The site on this bacterial SH3 domain-containing protein posed a mixed chemical problem. Tryptophan, tyrosine and phenylalanine rings lay beside loops rich in glutamate and exposed backbone, so a binder had to cover nonpolar surface while finding partners for the polar groups it screened from water.

Target sequence: MKFIAIRQHRSEFPNPITFQKGTYLNIGEKYLGENNWDHWFFCTVEGQSGGWVPEQIIDRVDENSGYALENYTAKELEVNAGDELKVDQSLNGWMWCTRIQDGESGWVPENLLVQKLK

Starting nanobody sequence: QVQLVETGGGLVQPGGSLRLSCTASGFSIRHYSMNWVRQAPGKGLEWLSGISGDGGRTYYADSVKGRFTISRDNAKNTLYLQMNSLQPDDTAVYFCAKNPYPGSISRGNIEDLGYWGQGTQVTVSS

Structure prediction before any mutation:
Amino acid sequence: MKFIAIRQHRSEFPNPITFQKGTYLNIGEKYLGENNWDHWFFCTVEGQSGGWVPEQIIDRVDENSGYALENYTAKELEVNAGDELKVDQSLNGWMWCTRIQDGESGWVPENLLVQKLK
Amino acid sequence: QVQLVETGGGLVQPGGSLRLSCTASGFSIRHYSMNWVRQAPGKGLEWLSGISGDGGRTYYADSVKGRFTISRDNAKNTLYLQMNSLQPDDTAVYFCAKNPYPGSISRGNIEDLGYWGQGTQVTVSS
Repeated sequence: MKFIAIRQHRSEFPNPITFQKGTYLNIGEKYLGENNWDHWFFCTVEGQSGGWVPEQIIDRVDENSGYALENYTAKELEVNAGDELKVDQSLNGWMWCTRIQDGESGWVPENLLVQKLK
Repeated sequence: QVQLVETGGGLVQPGGSLRLSCTASGFSIRHYSMNWVRQAPGKGLEWLSGISGDGGRTYYADSVKGRFTISRDNAKNTLYLQMNSLQPDDTAVYFCAKNPYPGSISRGNIEDLGYWGQGTQVTVSS
């Protein structure tokens, strides 16, 4: 399914948290956020400074620990207006996109995207 | 219970400087990207600047780049905006805001920002 970016997007996170299924997660504070996100938690993994992880991919063992249910990265795709994107999935306001031009992937806010009708 | 409180506004002459502060209560700003926005009389919200949770990246709108500096002190739970070379069209109510969900906001898409304060009035007049 193809989309077009209508505005530029730039990431504020140079080192997005990234891990594979089964990775041990140290689970910290819950994100103070809006509806439709059941929960995001600030997690750390060995060797990384941490980041926000959706509760849906955490197999929680106790208050402060769990394991990853899926591969995950918080990497955002930086786009310019007019970039053509393939969308593979959506997670409450963000879409996992692949830019057609160069094959680079990452999360893009869905409100920057319009679906290509063809 | 959850609050952002902006202070430091006031009346200043053109060319002057002000430092705005934003102190959070009820949550820690440590891991959140934070932003400054403003609303001039009769205008919509304008995004001015953003800063990553660790302070490692900062971003500015072209209208303020080179004049304004965003910074944070996570230990004091406080965000700052140093404003230099102020001009009359910088007159506005200034708000700090956190991102409403994890991830970067798109510059110019400020309706998604989570802000809870009354703002602080900055007036630049001769």

Residues were numbered sequentially along each chain, not by an antibody convention. Nothing was measured in a laboratory; all structures and outcomes were computed.

In the starting model, the binder's CDR1 loop lay against target Tyr31, Leu32, Phe42 and Trp52, CDR2 met the target loop around Glu12, and CDR3 reached both regions. Each trial mutated the best design so far, termed the parent sequence.

Trial 1 changed aspartate 54 to tyrosine in CDR2, where the aspartate had no steady contact with the target. Following this mutation, the complex was predicted to be far less stable, and the parent sequence was kept. The variant could not be placed on the target with confidence. The aspartate's contacts did not explain the loss, although a bulky ring may have disturbed the loop.

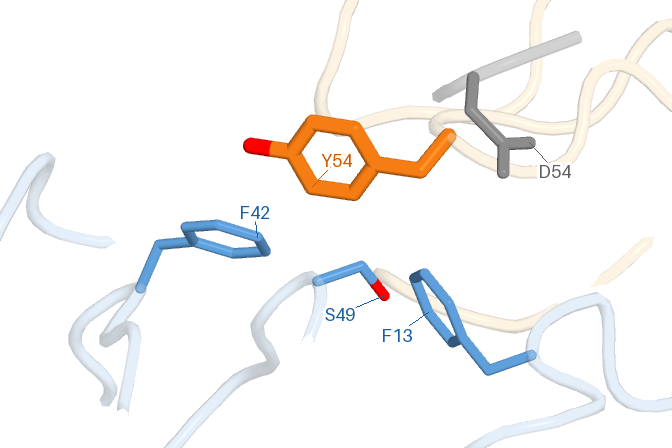
Aspartate 54 to tyrosine, with the old side chain in gray, the new one in orange, and target Phe13, Phe42 and Ser49 in blue. Each close-up shows one of several predicted models, with close polar atoms joined by dashes; a bond that most other predictions lack is treated as absent in the text.

Trial 2 changed glycine 103 to glutamate at a CDR3 position that grazed target Phe13, Glu76 and Trp94. In predicted binding, this was a large step backward from the parent sequence. No reliable binding arrangement emerged. There may have been little room for a side chain, particularly an acidic one beside target Glu76.

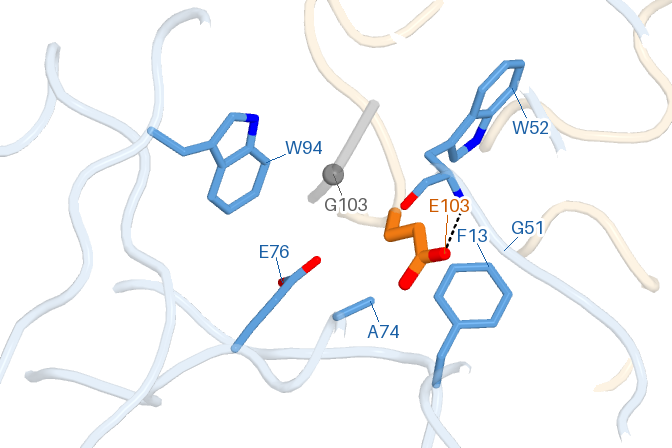
Glycine 103 to glutamate, with target Phe13, Trp52, Glu76 and Trp94.

Trial 3 combined tyrosine 59 to valine in CDR2 with proline 102 to leucine in CDR3. The tyrosine had hydrogen-bonded to the backbone of target Ser11 and rested against Glu12, while the proline sat among target Tyr31, Trp40 and Trp52. Set against the parent sequence, the variant showed far inferior modelled binding. Its position was uncertain, and neither mutation could be singled out. Valine lacks the tyrosine's hydroxyl, and leucine may have fitted the aromatic cluster less well than a compact, rigid proline.

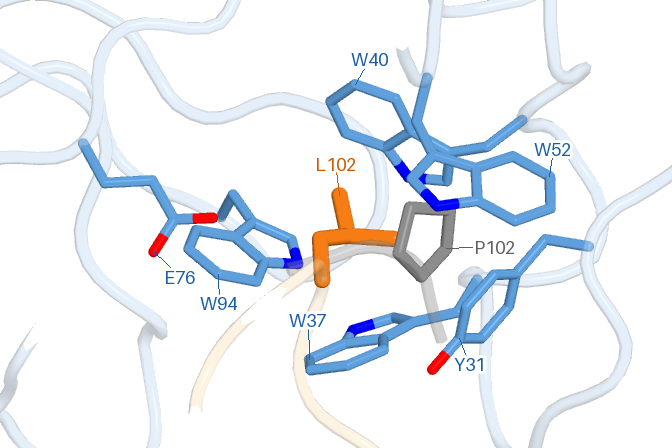
Proline 102 to leucine, with target Tyr31, Trp40, Trp52 and Trp94.

Trial 4 paired proline 100 to tyrosine with aspartate 112 to threonine, both in CDR3. The proline had lightly touched target Tyr31, Gly33 and Glu34, and the aspartate had just reached target Asn111. Per the model, the pair probably lowered affinity sharply. Without a dependable structure, the added ring and the lost charge could not be distinguished as causes.

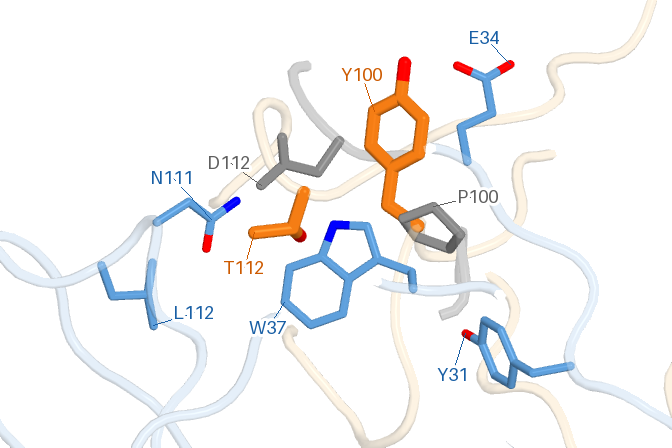
Proline 100 to tyrosine and aspartate 112 to threonine, with target Tyr31, Glu34, Trp37 and Asn111.

Trial 5 changed tyrosine 32 to tryptophan in CDR1 and serine 104 to glutamine in CDR3. The tyrosine had lain against target Tyr31, Leu32 and Trp52 and hydrogen-bonded to the Leu32 backbone. The serine had nestled against target Ser11 and Glu12, with hydrogen bonds to Glu76 and the Glu12 backbone. Following these mutations, the computed complex was much less stable. New contacts could not be assigned, and either larger side chain might have crowded its neighbours.

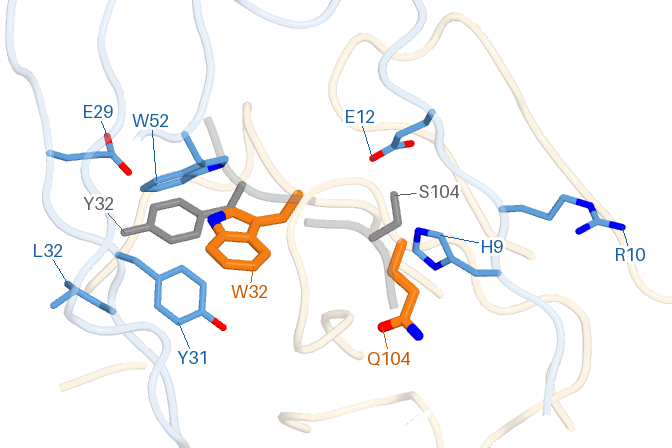
Serine 104 to glutamine and tyrosine 32 to tryptophan, with target Glu12, Tyr31, Leu32 and Trp52.

Trial 6 changed serine 104 to tyrosine alone, at the same contact with target Ser11, Glu12 and Glu76. For predicted binding, this was a major setback relative to the parent sequence. The model settled on no trustworthy complex. Tyrosine retained a hydroxyl, but probably held it too far from the backbone to reproduce the serine's hydrogen bonds.

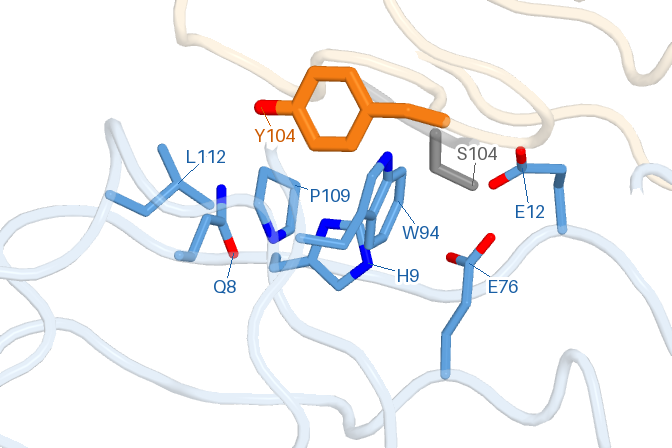
Serine 104 to tyrosine, with target His9, Glu12, Glu76 and Trp94.

Trial 7 changed serine 104 to isoleucine, again replacing the partner of target Glu12 and Glu76. Compared with the parent sequence, its computed binding was far inferior. Placement was again unresolved. A branched hydrocarbon offers no hydrogen bond, and all the replacements tried here were consistent with a need for a small polar residue.

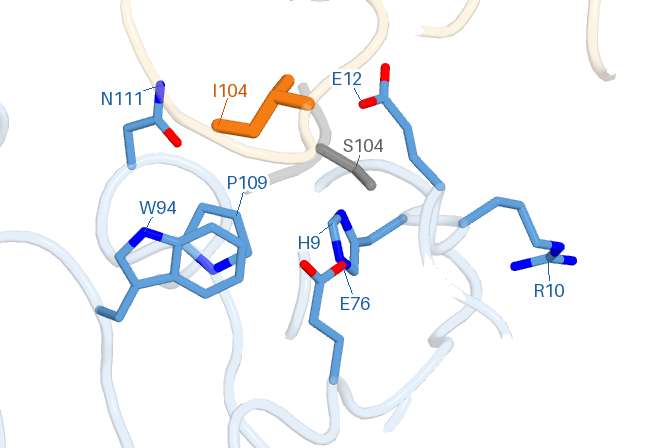
Serine 104 to isoleucine, with target His9, Glu12, Glu76 and Trp94.

Trial 8 changed tyrosine 101 to tryptophan in CDR3. The tyrosine had leaned on target Trp94, while its backbone hydrogen-bonded to target Tyr31. According to the model, the mutation probably reduced affinity greatly, and the starting design remained the parent sequence. The variant's contacts were uncertain, but the larger ring may not have fitted where the tyrosine did.

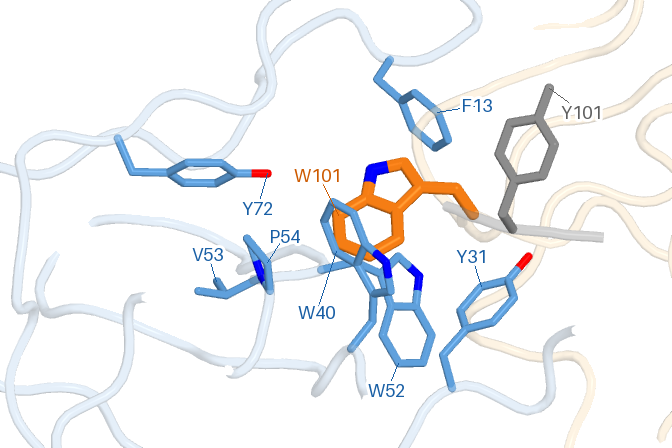
Tyrosine 101 to tryptophan, overlaid on the parent sequence's pose, with target Phe13, Tyr31, Trp40 and Trp52.

Trial 9 changed serine 28 to glycine at a CDR1 position that only brushed target Glu29. Following this mutation, the complex was predicted to be more stable, and the variant became the parent sequence. The glycine made the same marginal contact, so direct interactions did not explain the gain. Its greater backbone freedom may have helped the loop settle.

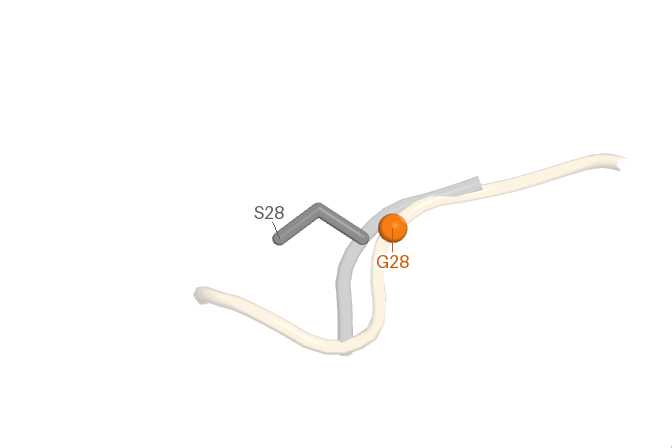
Serine 28 to glycine, with no target residue near enough to be drawn.

Trial 10 changed proline 100 to arginine. In the current parent sequence, the proline made slight contact with target Tyr31 and Trp37. In terms of predicted binding, the mutation was a large improvement, and it was carried forward. The arginine lightly touched the same residues, along with target Gly33 and Asn35, but formed no salt bridge. Such slight contacts did not account for the gain, which may have come from positive charge near an acidic loop or from releasing the proline's backbone constraint. Tyrosine had also released that constraint in trial 4 with no net benefit, though alongside another mutation.

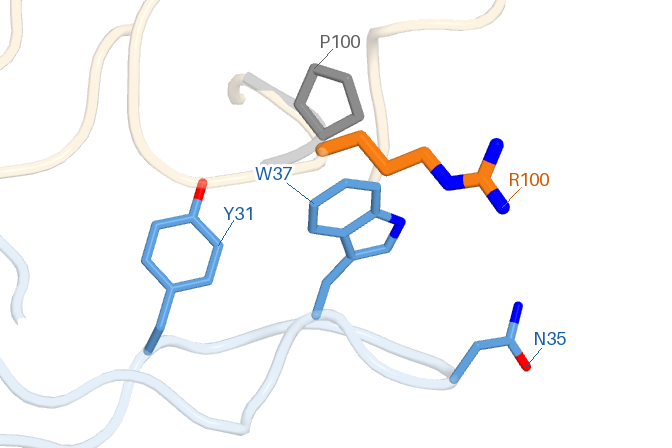
Proline 100 to arginine, with target Tyr31, Asn35 and Trp37.

Trial 11 combined tyrosine 32 to histidine with asparagine 99 to aspartate in CDR3. The tyrosine had kept its contacts with target Tyr31, Leu32 and Trp52 and by now also hydrogen-bonded to Glu29. The asparagine's backbone had bonded to target Tyr31. Set against the parent sequence, the variant showed superior modelled binding, and both mutations were adopted.

Binder His32 preserved the packing and the bond to the target Leu32 backbone, but not the bond to Glu29. Binder Asp99 kept the backbone bond while bringing a negative charge near target Glu12, normally a penalty. Elsewhere, binder Arg57 gained a hydrogen bond to the target Glu12 backbone, binder Lys98 gained one to target Tyr31, and binder Tyr101 met target Pro109. Binder Ser33 lost its bond to target Glu12. The gain may have reflected this wider adjustment, and this trial alone could credit neither mutation.

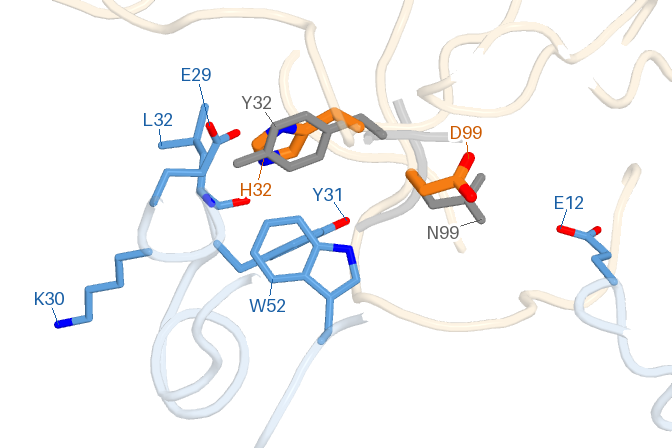
Tyrosine 32 to histidine and asparagine 99 to aspartate, with target Glu12, Glu29, Tyr31, Leu32 and Trp52.

Trial 12 changed arginine 30 to lysine in CDR1, where the arginine formed a salt bridge with target Glu29. Per the model, this probably left affinity about the same, and the parent sequence was retained. The lysine only grazed Glu29, and binder Tyr115 lost contact with target Glu34. The salt bridge apparently added little beyond what a nearby positive charge supplied.

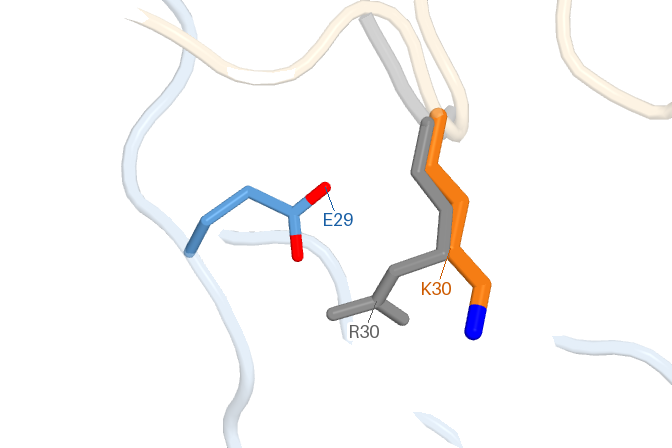
Arginine 30 to lysine, with target Glu29.

Trial 13 paired glycine 28 to glutamate with lysine 98 to asparagine in CDR3. The glycine had skimmed target Glu29, while the lysine lay along target Leu32 and hydrogen-bonded to its backbone and to Tyr31. Following these mutations, the modelled complex was far less stable. Binder Asn98 retained only the bond to the Leu32 backbone, and binder Glu28 remained in marginal contact with target Glu29. Contacts around target Glu12 were rearranged, and binder Pro102 lost a backbone bond to target Trp94. The shorter side chain at position 98 or the more negative charge could have been responsible, but the mutations were not separated.

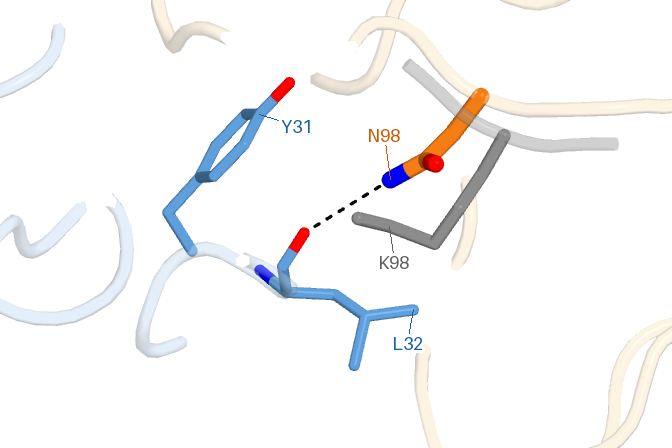
Lysine 98 to asparagine, with target Tyr31 and Leu32.

Trial 14 combined histidine 32 to tyrosine with isoleucine 105 to valine in CDR3. The histidine had contacted target Tyr31, Leu32 and Trp52, and the isoleucine had just reached target Glu12. In predicted binding, the pair was a large step backward from the parent sequence. The tyrosine reproduced the histidine's contacts, and the valine brushed target His9. At target Glu12, binder Ser33 regained its hydrogen bond but binder Arg107 lost a salt bridge, a loss that may have contributed.

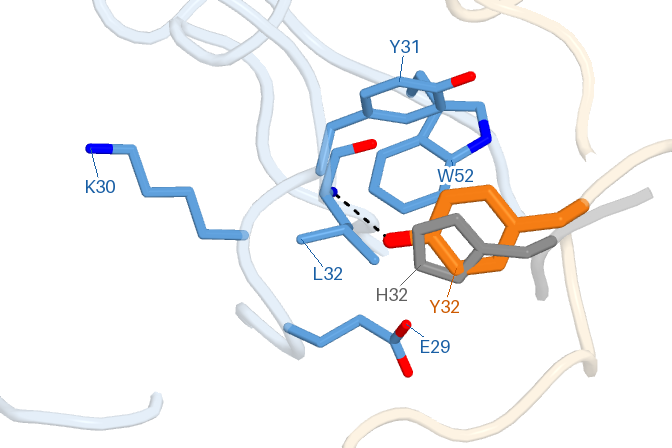
Histidine 32 to tyrosine in the double mutant, with target Glu29, Tyr31, Leu32 and Trp52.

Trial 15 changed histidine 32 to tyrosine alone, against the same target Tyr31, Leu32 and Trp52. Compared with the parent sequence, its computed binding was far inferior, so the valine was not needed to explain trial 14. Local contacts were again preserved and did not explain the loss. Further away, binder Arg57 and Pro102 lost hydrogen bonds to target Glu12 and Trp94, respectively, binder Ser104 lost its packing against target Ser11, and binder Arg107 approached the like-charged target Arg10. The smaller histidine ring probably let the whole binder seat better, at least with Asp99 present.

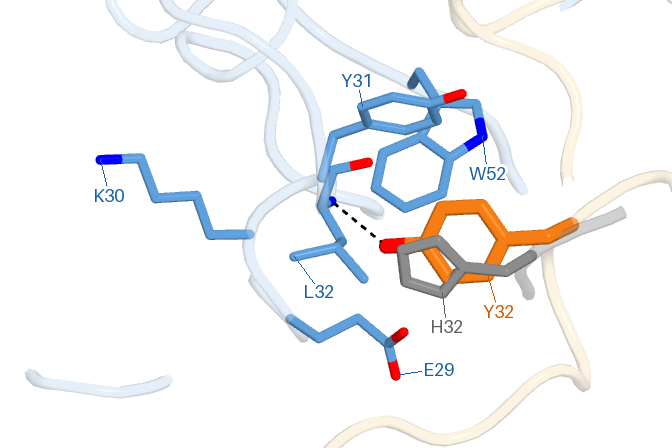
Histidine 32 to tyrosine alone, with target Glu29, Tyr31, Leu32 and Trp52.

The best design overall came from trial 11 and carried serine 28 to glycine, tyrosine 32 to histidine, asparagine 99 to aspartate and proline 100 to arginine. Its interface was modelled with confidence, and its predicted binding was far better than that of the starting nanobody.

Final sequence: QVQLVETGGGLVQPGGSLRLSCTASGFGIRHHSMNWVRQAPGKGLEWLSGISGDGGRTYYADSVKGRFTISRDNAKNTLYLQMNSLQPDDTAVYFCAKDRYPGSISRGNIEDLGYWGQGTQVTVSS

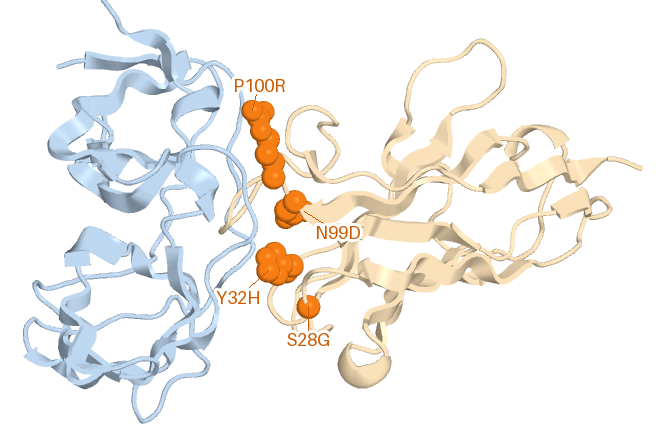
The whole final complex, with the target in pale blue, the binder in pale orange and the side chains that differ from the start as orange spheres.

Taken together, the predictions favored a closely fitted CDR3 core: binder Tyr101 and Pro102 against the target's aromatic rings, glycine at 103, and a small hydrogen-bonding serine at 104 between target Glu12 and Glu76. Target Tyr31 and Leu32 were best served by histidine at binder position 32 and apparently by the long, positive Lys98, although that lysine, like Pro102, was changed only in combination. At lightly contacting binder positions, the predictions favored glycine at 28 and arginine at 100, and accepted either arginine or lysine at 30. They disfavored larger side chains at 101, 103 and 104, tyrosine at 54, and a return to tyrosine at 32. Added negative charge near the target's glutamates also appeared risky, although Asp99 showed that it could be accommodated.